The target is the ribonuclease P protein component from Hahellaceae.

Target sequence: MGMNESFPRVARLLAKRDFSTVFEDNHFKRNAPQVLMLCHRPADPDQASGSRLGVIVAKKQVKRAHERNRLKRLAREQFRVLRSELPTADIVMLFRHPAQFCSNAELSEILRKHLLGLQRKYQDVQASLESQ

Starting binder sequence: EKMSLASLLRRLIRALENGDPEELVKIAEKERKNMSDAQRELVEIIIKMLENGFSIEFIIHFLKAAEKYIDDLTAEEMVAILEFAIEQNEEE

Folding the sequences together gives this model.
């Protein structure tokens, strides 16, 4: 079965309809030298089809196509591995110039930390809502 | 770098809200020397998006979001985001 079909559709949907929503109304932001992550949680997460990911690599900051493809691949792999543990959210990752100098292992760990930060933030918000 | 990114964003938003996308072409021509390369690219990519059938509403929403997060995004990053949007739309 083709694993790529699941992720390309998620990326396309973010670009067409929900893309601007993540930038207009993000609920969690993690800004680091290597990558900016923005997250938007849908109003009814139980009715959403799960987490979605858009990956953006600035061509002027990462000039070689092989490096841009490497960054996109690493982001999609970390998202795929963690997707079942993530809260339902639309996620945009914007990679910056310093990301290309990270090894695969270093970058994968940075991405993992960003995604787990989202998980912890969602748990804190949910606990707060339940105590209200 | 003579025109601030915030000022450019406000002018672009105003032009689009007034239903005057040709004002974008005038900004690109008349303010060329007062814009950075990235700012010029931003105006040009918006013009390209209108030519490729993106709604004016989509572009306005993006620009307002970019203005809201101006401390988090550079003009080059705004261009990269819009290039991504174009690439997704061209996937036919």
């Amino acid at each position: 079965m083709g694993m790529n079909e699941s992720f390309p559709r998620v990326a396309r949907l973010l670009a067409k309809r929900d893309f601007s929503t993540v930038f207009e109304d993000n609920h969690f932001k993690r800004n680091a030298p290597q990558v900016l992550m923005l997250c938007h949680r849908p109003a009814d997460p139980d009715q959403a089809s799960g987490s979605r990911l858009g990956v953006i690599v600035a061509k002027k900051q990462v000039k070689r196509a092989h490096e841009r493809n490497r960054l996109k691949r690493l982001a999609r792999e970390q998202f795929r591995v963690l997707r079942s543990e993530l809260p339902t959210a639309d996620i945009v990752m914007l990679f910056r110039h310093p990301a290309q100098f990270c090894s695969n292992a270093e970058l994968s760990e940075i991405l993992r930390k960003h995604l787990l930060g989202l998980q912890r933030k969602y748990q804190d918000v949910q606990a707060s809502l339940e105590s209200q | 770098e003579k025109m601030s990114l915030a000022s450019l964003l406000r002018r672009l938003i105003r032009a689009l809200e007034n239903g005057d996308p040709e004002e974008l072409v005038k900004i690109a021509e008349k303010e060329r020397k007062n814009m950075s390369d990235a700012q010029r690219e931003l105006v040009e990519i918006i013009i390209k998006m209108l030519e490729n059938g993106f709604s004016i509403e989509f572009i306005i929403h993006f620009l307002k979001a970019a203005e809201k997060y101006i401390d988090d995004l550079t003009a080059e990053e705004m261009v990269a985001i819009l290039e991504f949007a174009i690439e997704q739309n061209e996937e036919e």

Every structure and every change in binding described here comes from computation, not from measurement.

## Design 1: Y69M

Y69, in the binder's helix 4, hydrogen-bonds to and lies against the target's loop residue N26. Would Y69M hurt binding?

No, it is predicted to help. M69 leaves N26 for the target's F23 and L38, and a flexible, nonpolar side chain probably suits that greasy patch. This design becomes the parent sequence.

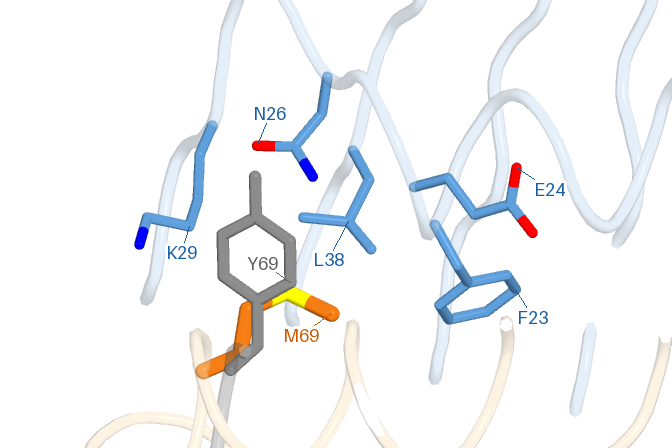
Y69M beside target F23, E24, N26, K29 and L38, with the old side chain gray, the new one orange and target residues blue. Here and below, any dashes link polar atoms that lie close in one sampled model; the discussion ignores those that don't recur across predictions.

## Design 2: E41D, F54M and A80Q

In the binder, E41 of helix 3 forms a salt bridge with target K60, loop residue F54 rests on target K16, and A80 of helix 5 meets target A58. If only improvements are worth making, does combining E41D, F54M and A80Q qualify?

It doesn't; predicted binding goes down. M54 still meets K16 and Q80 adds target Q61, but D41 hardly reaches K60. The lost salt bridge is a plausible cause, though no mutation is tested separately. The parent sequence stays.

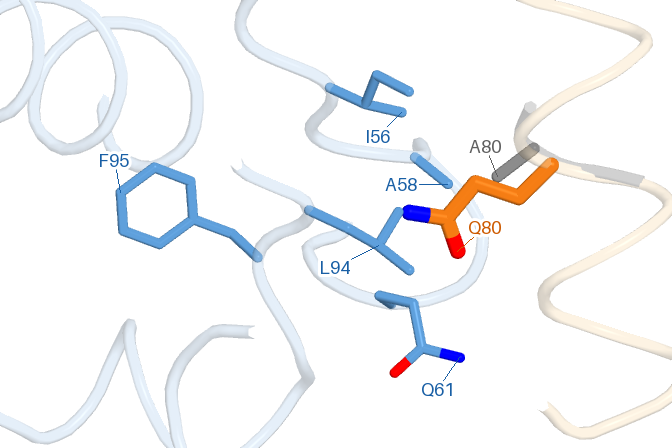
A80Q near target I56, A58, Q61, L94 and F95.

## Design 3: F62Q

The binder's F62, in helix 4, only grazes target E24. Is binding enhanced by F62Q?

No, it is predicted to weaken. Q62 brushes target S20, F23 and E24 without gaining a firm hold, and binder A80 loses target A58. In this setting, glutamine seems to offer little in exchange for the ring, and it is not kept.

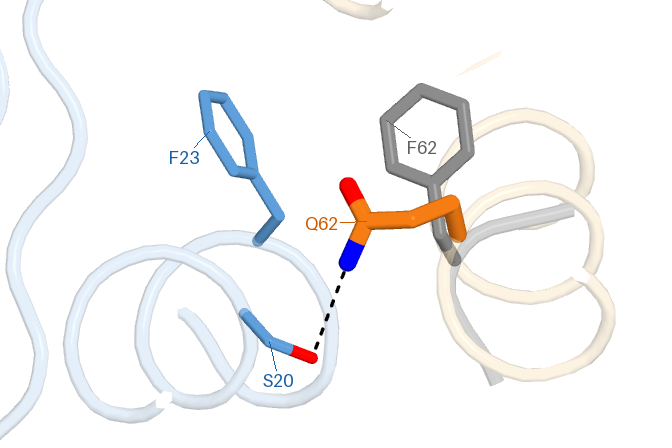
F62Q near target S20 and F23.

## Design 4: A65Q, F84L and A85V

Binder A65, in helix 4, sits against target F23 and E24. In helix 5, F84 covers target F19 and I56, while A85 skims F19. Should we worry that A65Q, F84L and A85V together might wreck binding?

Yes, binding is predicted to worsen sharply. V85 reaches target K16, but Q65 loses F23 and L84 loses F19, while binder F58 and H61 lose links to the same target helix. Uncovering those aromatic rings may be the cost, though the blame cannot be divided. All three are dropped.

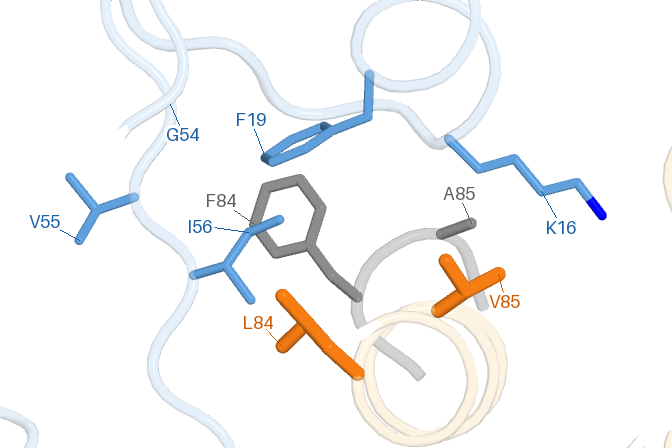
F84L and A85V near target K16, F19, G54, V55 and I56.

## Design 5: E41M, F54Y and E77I

Binder E41 pairs with target K60, and F54 leans on target K16. E77, in helix 5, touches target L94 and forms a salt bridge with target R96. Is it true that E41M, F54Y and E77I would leave binding unaffected?

No, predicted binding falls steeply. The binder no longer has a reliable modelled position, so its new contacts are unknown. Removing acids that face positive target residues is a likely problem, although F54Y may contribute. The parent sequence stands.

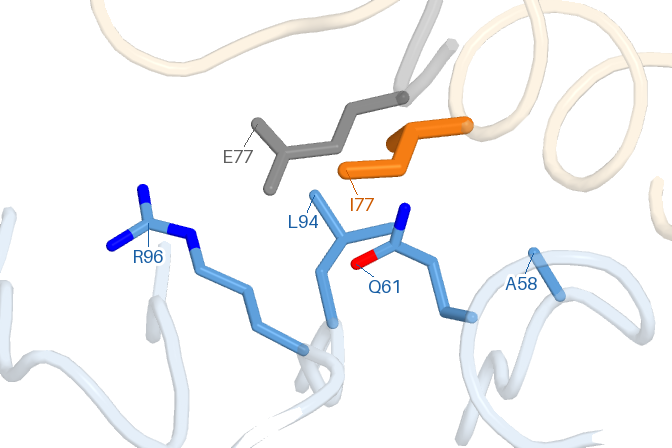
E77I near target A58, Q61, L94 and R96.

## Design 6: E76Y

Binder E76, in helix 5, makes only glancing contact with target Q61. Would E76Y weaken the binder's grip?

No, the prediction shows no real effect. Y76 is just as loosely engaged with Q61, suggesting that this position lies at the edge of the interface. Binder Q88 picks up target L14 without evident benefit, and the mutation is left behind.

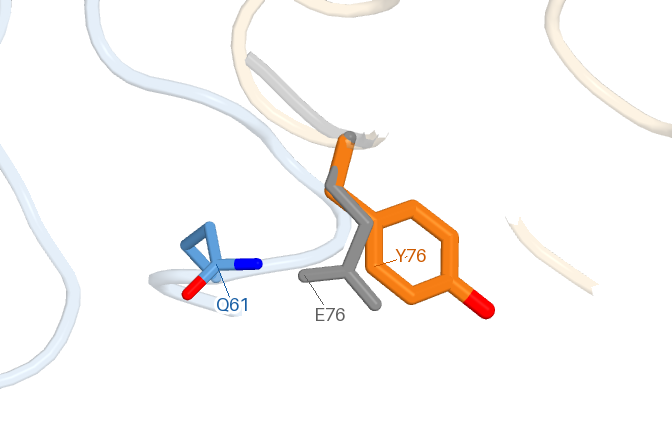
E76Y near target Q61.

## Design 7: E77M

Binder E77 lies against target L94 and R96, pairing its charge with the arginine. Would E77M earn a place on a budget reserved for better binders?

It wouldn't; computed binding goes down. M77 still touches both residues, and binder I81 gains L94, but the salt bridge is gone. Because this mutation comes alone, it suggests that the negative charge matters beyond simply filling the space. E77 stays.

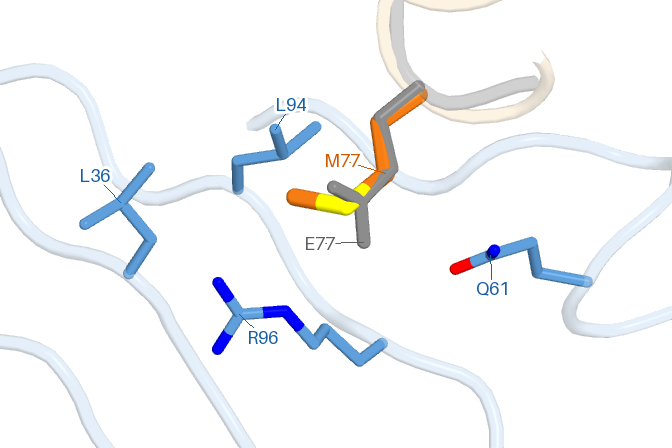
E77M near target L36, Q61, L94 and R96.

## Design 8: M35L

M35, in a binder loop, has no lasting contact with the target. Does M35L enhance binding?

No, predicted binding is essentially unaltered. L35 also stays off the target, as might be expected of a conservative swap away from the interface. A salt bridge appears between binder E87 and target K59 but brings no clear gain. The parent sequence is unchanged.

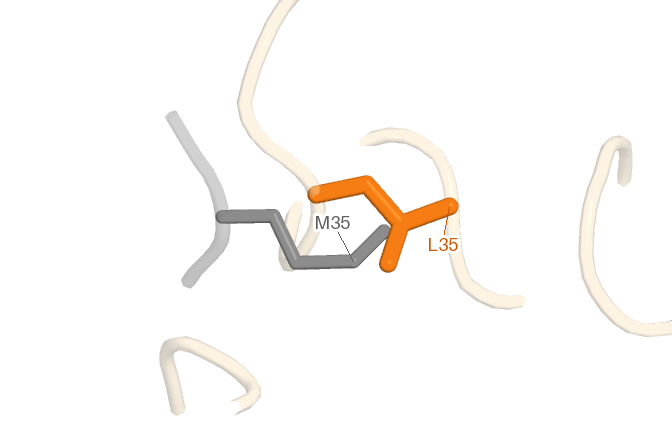
M35L, with no target residue close enough to be drawn.

## Design 9: L73I and I81Y

Binder loop residue L73 lightly touches target L36 and L94, while I81, in helix 5, presses on target F19 and F23. Is there reason to fear L73I with I81Y?

Yes, binding is predicted to worsen. Both new residues meet F23, but Y81 trades F19 for target I56, and binder F58 comes away from target K16 and S20. The larger ring may shift how the helices sit, though L73I could share responsibility. Neither is carried forward.

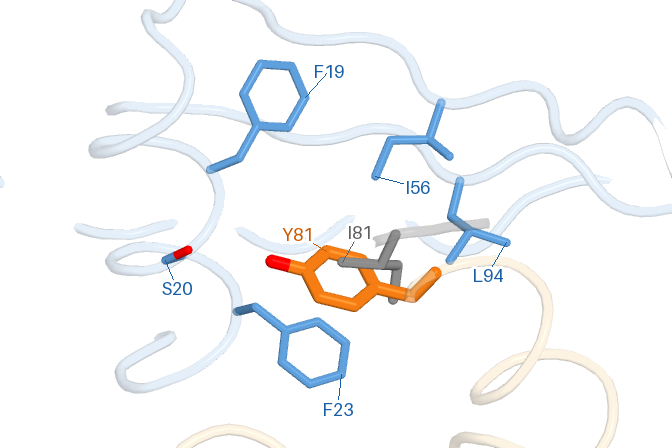
I81Y near target F19, S20, F23, I56 and L94.

## Design 10: F84H and Q88L

In the binder's helix 5, F84 lies on target F19 and I56, and Q88 just skirts target L13 and L14. Would binding stay the same with F84H and Q88L?

No, predicted binding rises greatly. H84 keeps a ring against F19 and I56, while L88 settles onto target L14, K16 and F19. Nearby, binder A85 gains F19, N89 meets K16, and E92 hydrogen-bonds to the K16 backbone. Leucine plausibly extends the nonpolar interface and draws this end of the binder in, but the credit belongs to the pair. This is the new parent sequence.

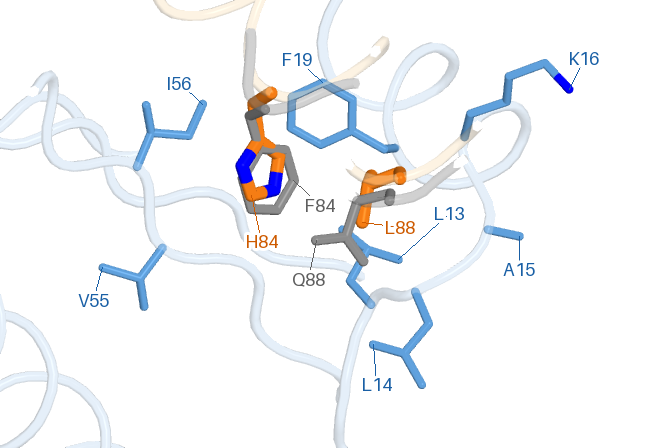
F84H and Q88L near target L13, L14, A15, K16, F19, V55 and I56.

## Design 11: I81Y

Binder I81 still rests on target F19 and F23. Would I81Y, this time alone, hurt how the binder sticks?

Yes, it is predicted to hurt. Y81 touches both rings, but binder H61 loses target E24, A85 loses F19, and E92 loses its bond to the target's K16 backbone. With these neighbors, the extra bulk seems to disturb the surrounding fit. The parent sequence keeps I81.

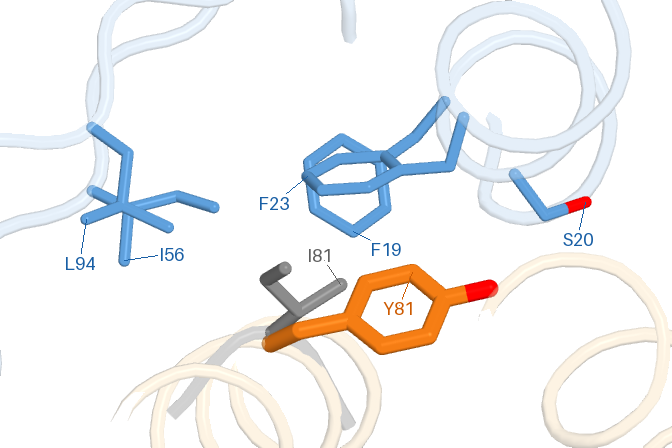
I81Y near target F19, S20, F23, I56 and L94.

## Design 12: H61K

Binder H61, in helix 4, lies against target E24. If only gains count, does H61K make the cut?

It doesn't; predicted binding is flat. A lysine facing a glutamate looks attractive, but K61 merely touches E24, as histidine does, and forms no salt bridge. Binder E76 gains a hydrogen bond to target Q61 to little effect. H61 remains.

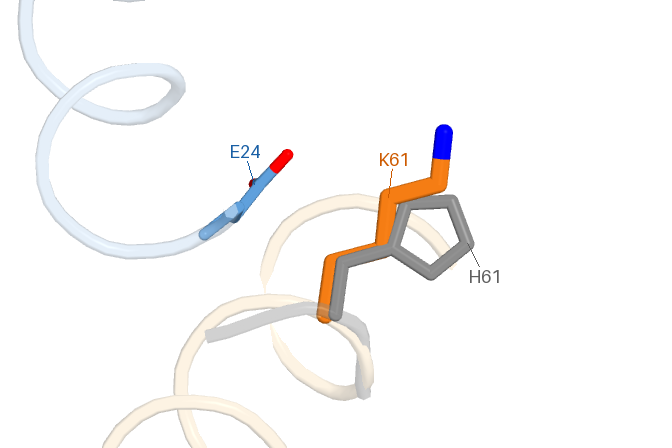
H61K near target E24.

## Design 13: E76K and E77M

Binder E76 grazes target K60 and Q61, while E77 contacts target L94 and forms its salt bridge with R96. Is binding improved by E76K with E77M?

No, it is predicted to be greatly diminished. M77 retains the packing without the charge pairing, and K76 only brushes Q61. Farther off, binder E92 loses a salt bridge with target K16. Losing the acid at 77 probably hurts as in design 7, and a lysine near target K60 and R96 may add repulsion. Both are discarded.

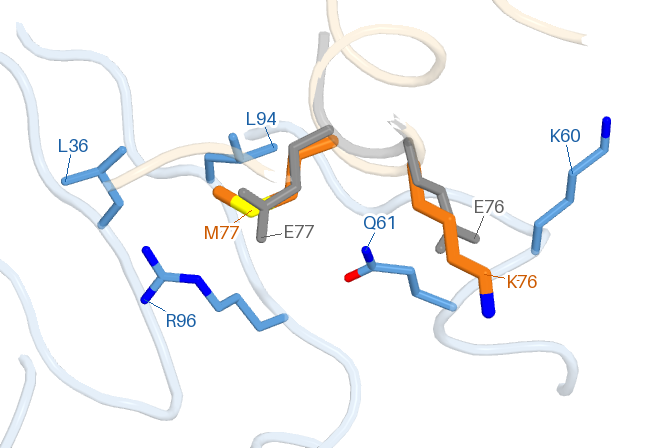
E77M and E76K near target L36, K60, Q61, L94 and R96.

## Design 14: F62Q, E77D and I81Y

Binder F62 scarcely meets target E24, E77 pairs with target R96 beside L94, and I81 touches target F19 and F23. Should we be nervous about combining F62Q, E77D and I81Y?

No, the combination is predicted to enhance binding. Q62 now hydrogen-bonds to E24, and D77 preserves both the salt bridge and the L94 contact. Y81 sits on F23, joined by binder A66 and L73, although A85 loses F19 and L88 loses target L14.

F62Q and I81Y each lower predicted binding alone, so their effects appear to depend on context. Perhaps the shorter acid lets the helices settle differently, but E77D is never tested by itself. All three enter the parent sequence.

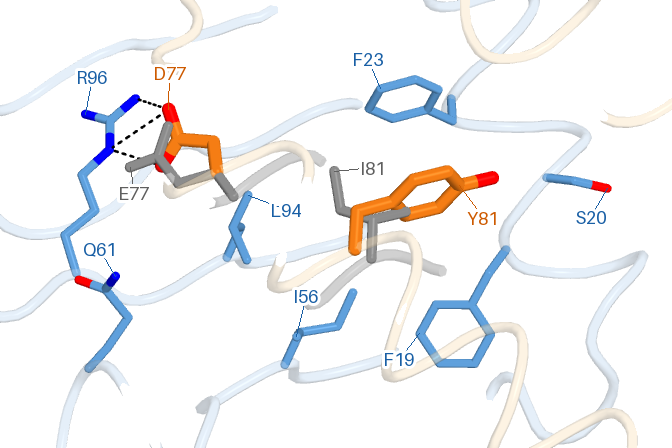
I81Y and E77D near target F19, S20, F23, I56, Q61, L94 and R96.

## Design 15: D72Y and E76A

Binder D72, in helix 4, forms a salt bridge with target K29 and hydrogen bonds with target N31 and R96. E76 is in slight contact with target Q61. Is it true that D72Y and E76A would leave binding unaffected?

Yes, predicted binding is about the same. Y72 gives up the salt bridge and the N31 hydrogen bonds, but lies across target K29, N31 and L36 and keeps its backbone bond to R96. Broader packing may offset the lost polar links, while A76 remains peripheral. Neither is adopted.

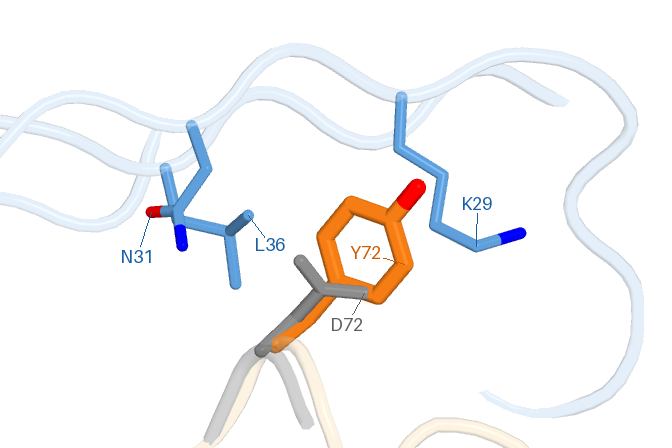
D72Y near target K29, N31 and L36.

## Design 16: Y81H, H84I and E92D

Binder Y81 rests on target F23, H84 covers target F19 and I56, and E92, beyond helix 5, hydrogen-bonds to the target's K16 backbone. Would Y81H, H84I and E92D harm binding?

Yes, the model predicts harm. H81 and I84 keep the same partners, but the shorter D92 has no stable contact. That lost bond could explain the decline, as could a smaller ring at 81 or the absence of one at 84. The parent sequence is retained.

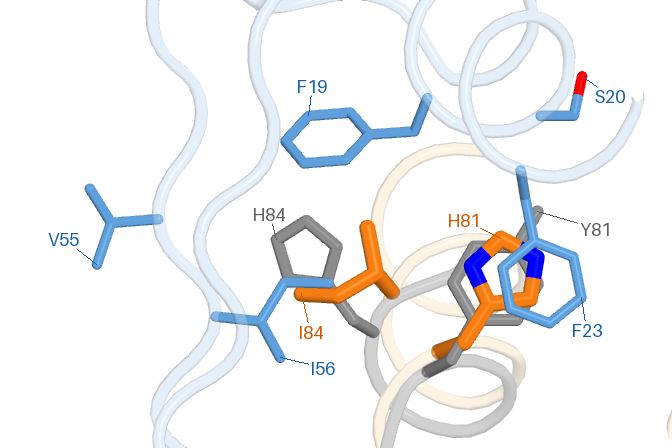
Y81H and H84I near target F19, S20, F23, V55 and I56.

## Design 17: Y81L

Binder Y81 has target F23 as its partner. With funds only for stronger binders, does Y81L qualify?

It doesn't; predicted binding drops. L81 reaches target F19 and L94 as well as F23, while binder Q62 gains F23 and A66 loses it. These contacts do not readily explain the drop, though the surrounding residues may now fit tyrosine better. Y81 stays.

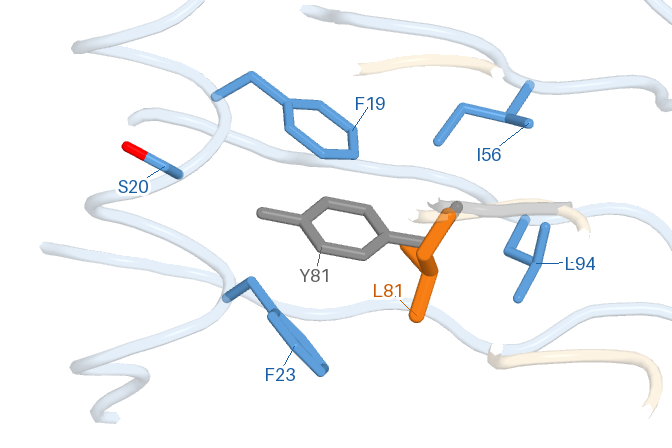
Y81L near target F19, S20, F23, I56 and L94.

## What this target wants

The best binder is design 14, which carries F62Q, Y69M, E77D, I81Y, F84H and Q88L. It has a confidently modelled interface and is predicted to bind far better than the starting sequence.

Final binder sequence: EKMSLASLLRRLIRALENGDPEELVKIAEKERKNMSDAQRELVEIIIKMLENGFSIEFIIHQLKAAEKMIDDLTAEDMVAYLEHAIELNEEE

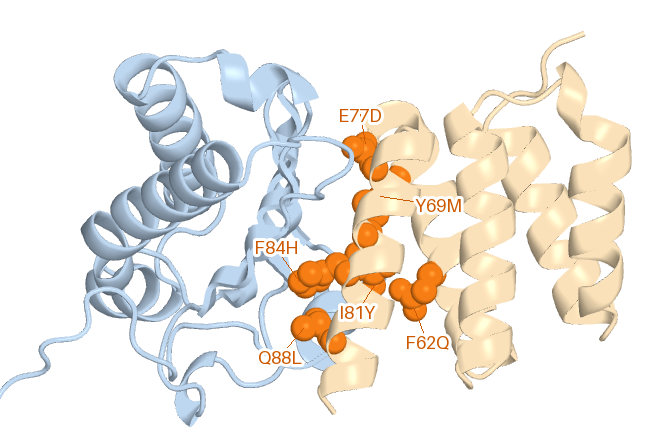
The whole final complex, with the target pale blue, the binder pale orange and side chains that differ from the start as orange spheres.

The predictions favor close, largely nonpolar packing from binder helices 4 and 5 around the target's F19 and F23. Small alanines at binder positions 65 and 66, methionine at 69 and tyrosine at 81 gather around F23. A ring at 84 and leucine at 88 cover F19, although they are only tested in combinations.

Around that center, the predictions favor acids facing the target's positive residues. The clearest case is binder position 77, opposite target R96, where either glutamate or aspartate forms the salt bridge. Long acids at binder 41 and 92, reaching target K60 and the K16 backbone, also look worth keeping, on less direct evidence. Binder positions 35, 61, 72 and 76 tolerate some substitutions without a predicted gain.

The predictions argue against removing the charge at binder 77, adding positive charge beside it, or uncovering the target's aromatic rings. They also discourage judging binder positions 62 and 81 in isolation, since glutamine and tyrosine there are favored only when they arrive together with D77.